The target was 7,8-dihydroneopterin aldolase from Actinomycetota.

Target sequence: MQAMPDRVRLTGMRFSATHGVYDFERAQPQTFVVDVTCELLSRPDSDELATTLDYAELARVIAADVTGEPVNLIESLAERIARTCLRHPLVGAVEVTVHKPNAVMPVELTDITVTITRSRPA

Starting nanobody, numbered sequentially: QVQLVESGGGSAQPGGSLRLSCAVSGSITDDAFLGWFRQAPGKQRELVARISKANNSTNYADSVKGRFTISRDNGWNTVYLQSNSLKPEDSAVYYCNVLDMDFRRYKSTDYWGQGTQVTVSS

All structures and binding effects were computed, not measured.

## Variant 1: S108R

Binder S108, in CDR3, rested against target F24. With S108R, the binder was predicted to bind far less tightly than the starting design, which remained the incumbent. No reliable pose emerged, possibly because arginine was too large for the space beside F24.

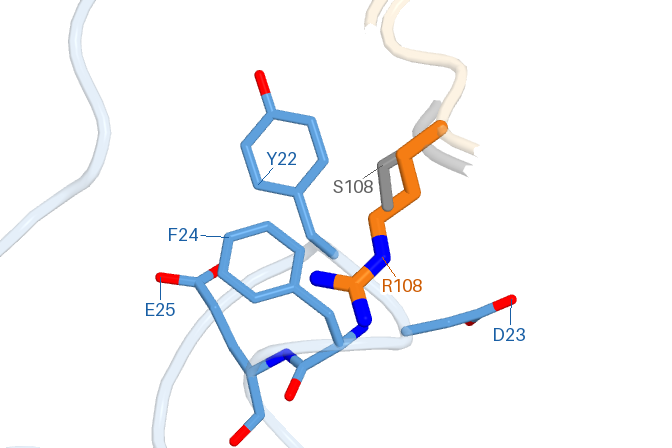
S108R overlaid on the earlier pose near target Y22, D23, F24 and E25, with the old side chain gray, the new one orange and target residues blue. Dashes in these pictures mark polar contacts in a single prediction; the description keeps to bonds found in a majority of the models.

## Variant 2: F103L

Binder F103, in CDR3, lay against target V104, M105 and P106. With F103L in place, predicted binding fell sharply. The complex could not be modelled with confidence; in this background, leucine may have covered that hydrophobic stretch too poorly.

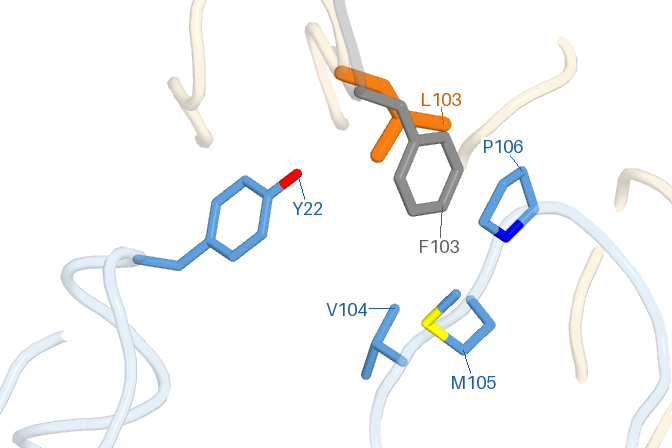
F103L near target Y22, V104, M105 and P106.

## Variant 3: L99V, D102I, F103W, K107I

In CDR3, L99 contacted target F24 and V104, F103 contacted target V104–P106, and D102 and K107 grazed target Y22. The variant was predicted to bind worse. W103 additionally reached Y22, and binder R50 and S108 gained hydrogen bonds, but V99 lost V104. That shorter side chain may have contributed, although no replacement was isolated.

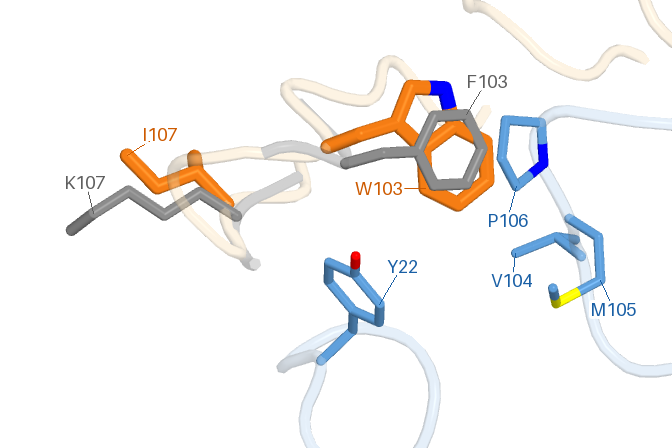
F103W and K107I near target Y22, V104, M105 and P106.

## Variant 4: S52N, N59H, F103L, S108G

In CDR2, S52 had no stable contact and N59 grazed target N102; in CDR3, F103 met target V104–P106 and S108 met target F24. The model indicated a stronger interface, and this variant became the incumbent.

N52 hydrogen-bonded to the target's P106 backbone, and H59 to its P101 backbone and N102. L103 shifted to target Y22, while the G108 backbone bonded to target D23. Binder R45 gained hydrogen bonds to target Q28. Since F103L alone had fared badly, the accompanying replacements apparently accommodated or outweighed it.

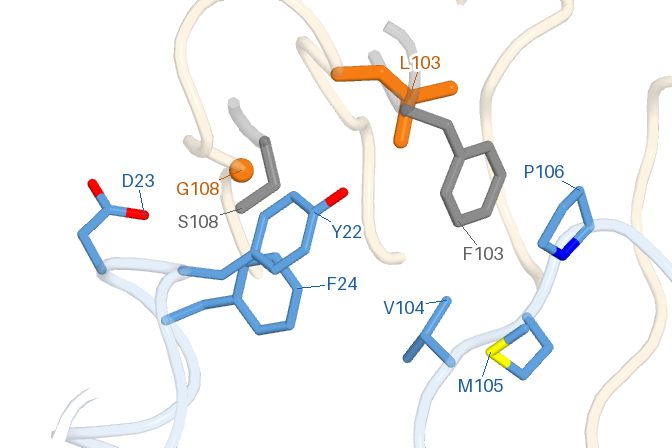
F103L and S108G near target Y22–F24 and V104–P106.

## Variant 5: D100L, D110S

Binder D100 had no persistent target contact, and D110 only brushed target F24. The variant was expected to show stronger binding than the incumbent and succeeded it. Contacts were unchanged and did not explain the gain. Removing negative charge may have eased the approach of CDR3 to the target's acidic D23 region.

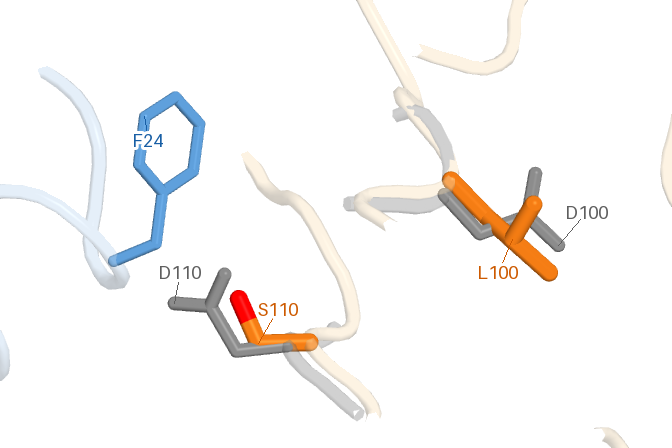
D110S and D100L with target F24.

## Variant 6: N52S, Y106R

Binder N52 bonded to the target's P106 backbone. Binder Y106 lay against target V21 and Y22 and shared a backbone hydrogen bond with D23. With these replacements, the binder appeared in the prediction to bind less tightly. S52 lost its bond and R106 retained only Y22; either loss could have been responsible.

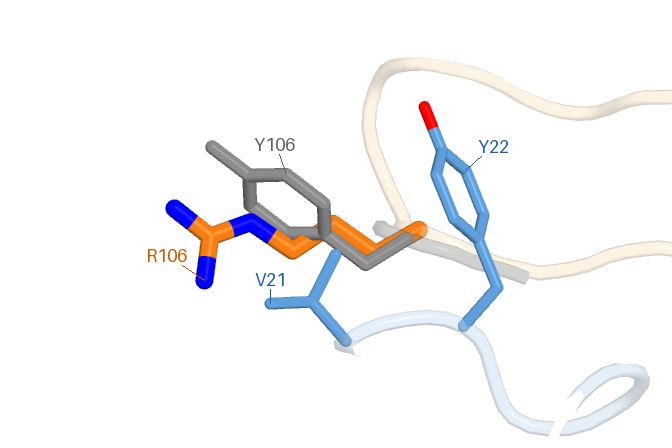
Y106R near target V21 and Y22.

## Variant 7: F33W, N55K, S57F, L103I

Binder F33, in CDR1, contacted target V104 and M105, while N55 bonded to the target's P106 backbone. S57 touched target E108, and L103 touched target Y22. With the replacements in place, computed binding dropped steeply. No dependable pose was found. Larger side chains may have crowded the target's V104–E108 loop, but the cause remained unresolved.

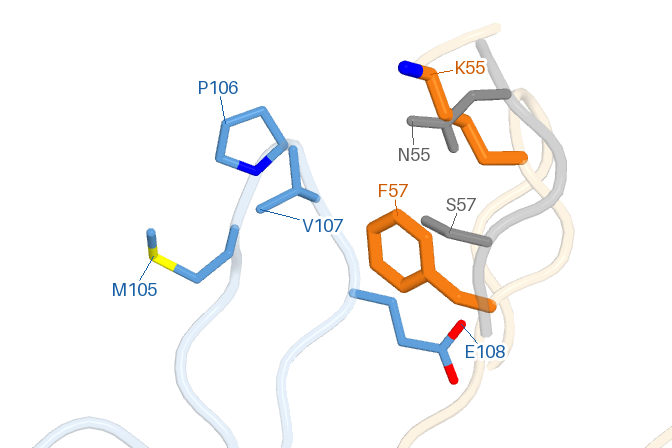
S57F and N55K near target M105, P106, V107 and E108.

## Variant 8: R50Y, Y106I

Binder R50, in CDR2, bonded to the target's N102 backbone and lay along V104; Y106 engaged target V21–D23. The variant probably bound much worse, according to the prediction. Its placement was uncertain, perhaps because the replacements disturbed contacts with both target segments at once.

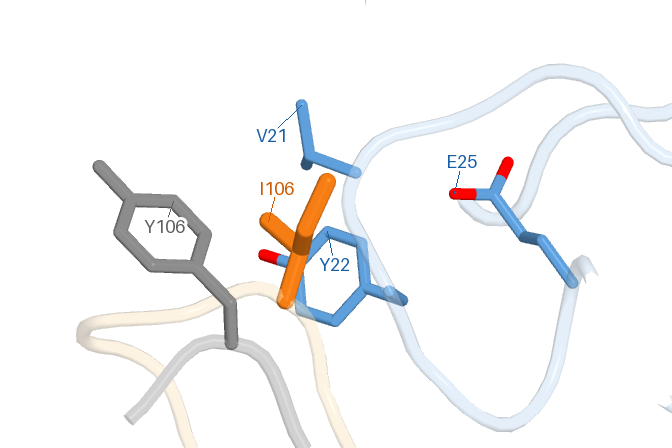
Y106I overlaid on the earlier pose near target V21, Y22 and E25.

## Variant 9: M101A

Binder M101, in CDR3, rested against target Y22 and F24. The model indicated that M101A strengthened the interface, making this variant the incumbent. Alanine made no lasting contact, but binder L103 now reached target F24 and P106 as well as Y22. Removing the methionine plausibly let leucine settle between the two target segments.

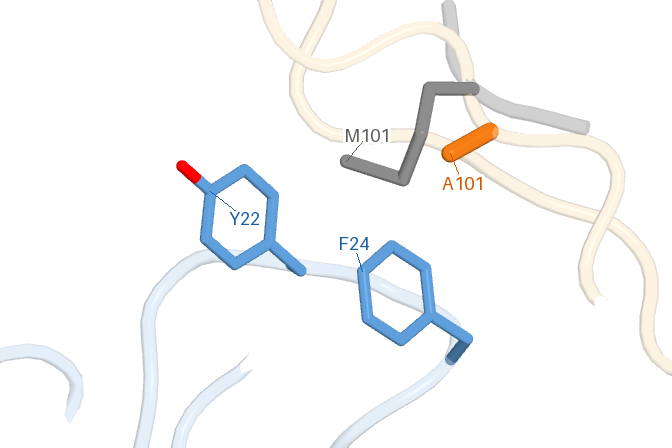
M101A near target Y22 and F24.

## Variant 10: F33I, N55L, Y106M, K107E

Binder F33 contacted target V104 and M105, N55 bonded to the target's P106 backbone, Y106 engaged target V21–D23, and K107 touched target D23. The variant was expected to show far weaker binding than the incumbent.

M106 preserved the tyrosine's contacts, but I33 only grazed V104, and L55 traded its hydrogen bond for packing against target P106–E108. Binder R45 and N52 also lost hydrogen bonds, although others formed elsewhere. These losses, or repulsion between E107 and target D23, may have accounted for the decline.

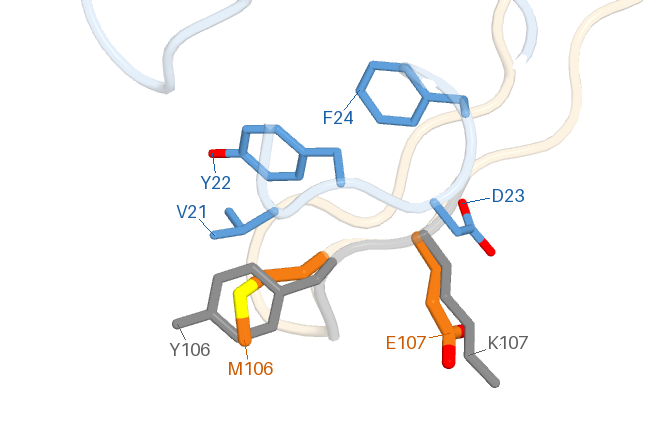
Y106M and K107E near target V21, Y22, D23 and F24.

## Variant 11: G108F

The backbone of binder G108 hydrogen-bonded to target D23. With G108F, the modelled binder appeared to bind much less tightly. Phenylalanine met target Y22 and F24, but binder L103 lost both, and the D23 bond disappeared, as did a bond from binder R45 to target Q28. Together with S108R, this suggested little room for bulk here.

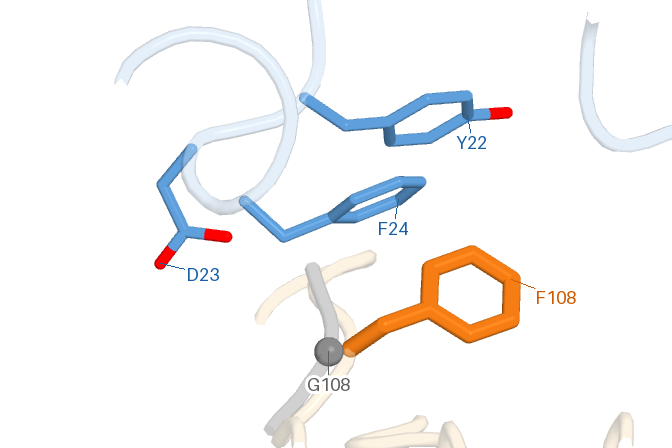
G108F near target Y22, D23 and F24.

## Variant 12: H59Y

Binder H59 lay against target N102 and bonded to it and to the P101 backbone. With H59Y in place, predicted binding fell markedly. Tyrosine kept the N102 interactions but merely leaned on P101. Its longer ring probably could not position a donor for that backbone bond.

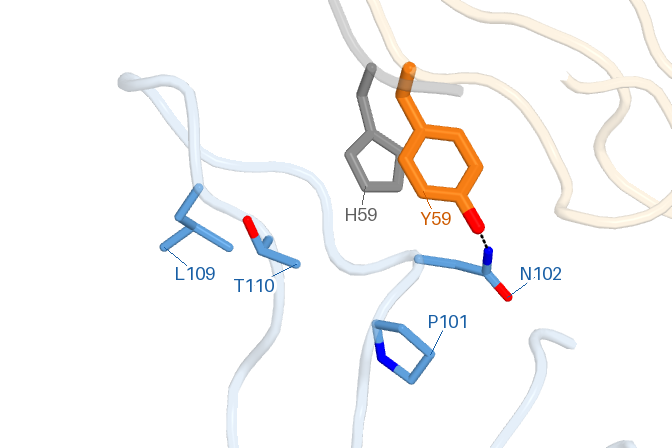
H59Y near target P101, N102, L109 and T110.

## Variant 13: H59N

This replacement restored the original asparagine where histidine bonded to target P101 and N102. The variant was predicted to bind about equally well, and the incumbent was retained. N59 reproduced the histidine's contacts, and the binder's Y60 backbone gained a bond to N102. Either compact polar side chain apparently sufficed.

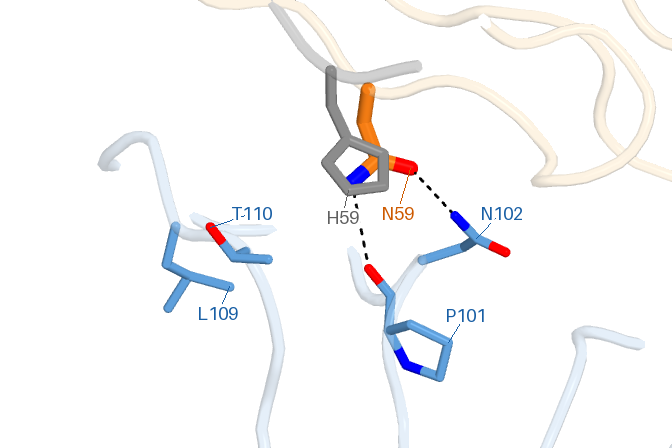
H59N near target P101, N102, L109 and T110.

## Variant 14: R50I, L103N

Binder R50 engaged target N102 and V104, while L103 bridged target Y22, F24 and P106. The model indicated a greatly weakened interface and yielded no trustworthy pose. Isoleucine could not supply arginine's side-chain hydrogen bond, and asparagine was polar for such a hydrophobic site; either may have mattered.

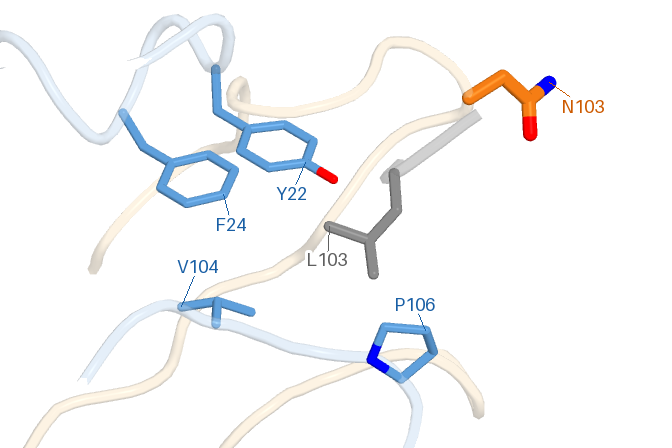
L103N overlaid on the earlier pose near target Y22, F24, V104 and P106.

## Variant 15: F33L, N55S, T58W, L99Y

Binder F33 contacted target V104 and M105, and N55 bonded to the target's P106 backbone. T58 grazed target E108, and L99 touched target F24 and V104. The variant was expected to bind far more weakly than the incumbent. No convincing pose was obtained. Altered packing on V104 from both positions 33 and 99 was one possible cause.

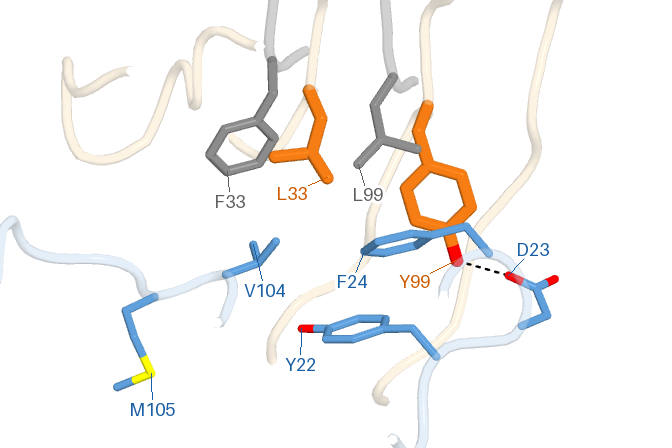
L99Y and F33L near target Y22–F24, V104 and M105.

## Variant 16: S57N

Binder S57 made only glancing contact with target V107 and E108. With S57N, the binder was predicted to bind about as tightly, and the incumbent stood. Asparagine settled against E108, while binder N52 lost its bond to target P106; the changes may have offset each other.

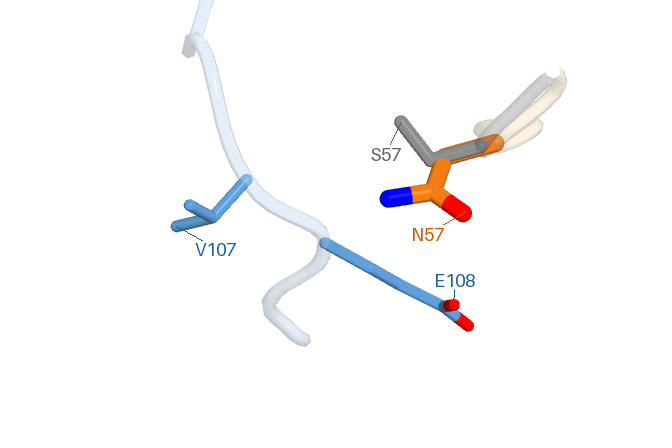
S57N near target V107 and E108.

## Final design and target preferences

The best design was variant 9, carrying S52N, N59H, D100L, M101A, F103L, S108G and D110S. Its interface was modelled with confidence, and its predicted binding far exceeded that of the starting design.

Final sequence: QVQLVESGGGSAQPGGSLRLSCAVSGSITDDAFLGWFRQAPGKQRELVARINKANNSTHYADSVKGRFTISRDNGWNTVYLQSNSLKPEDSAVYYCNVLLADLRRYKGTSYWGQGTQVTVSS

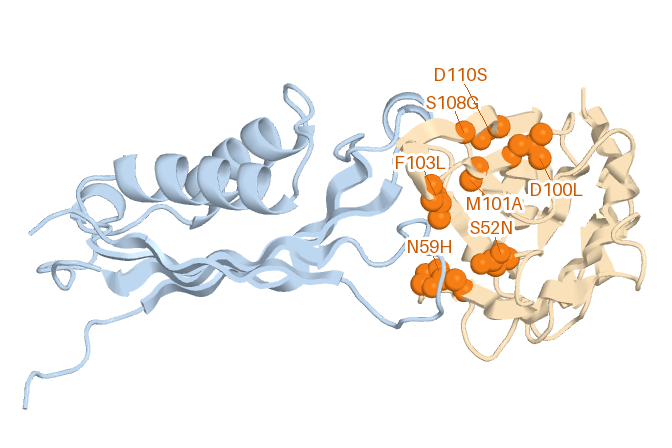
The final complex, with the target pale blue, the binder pale orange and side chains differing from the start as orange spheres.

The predictions favored a hydrophobic core against target V21, Y22, F24 and V104–P106, supplied by binder F33, L99, L103 and Y106, with leucine at 103 succeeding only alongside other replacements. Polar binder residues secured the target's backbone: R50 at N102, N52 and N55 at P106, and histidine or asparagine at 59 for P101. Framework F37, R45 and W112 held target Q28.

The predictions also favored small residues at binder positions 101 and 108, and the joint removal of the aspartates at 100 and 110. They disfavored bulk at 108 and tyrosine at 59. Every variant altering binder F33, R50, N55 or Y106 ranked lower, although those residues were only ever replaced in combination with others.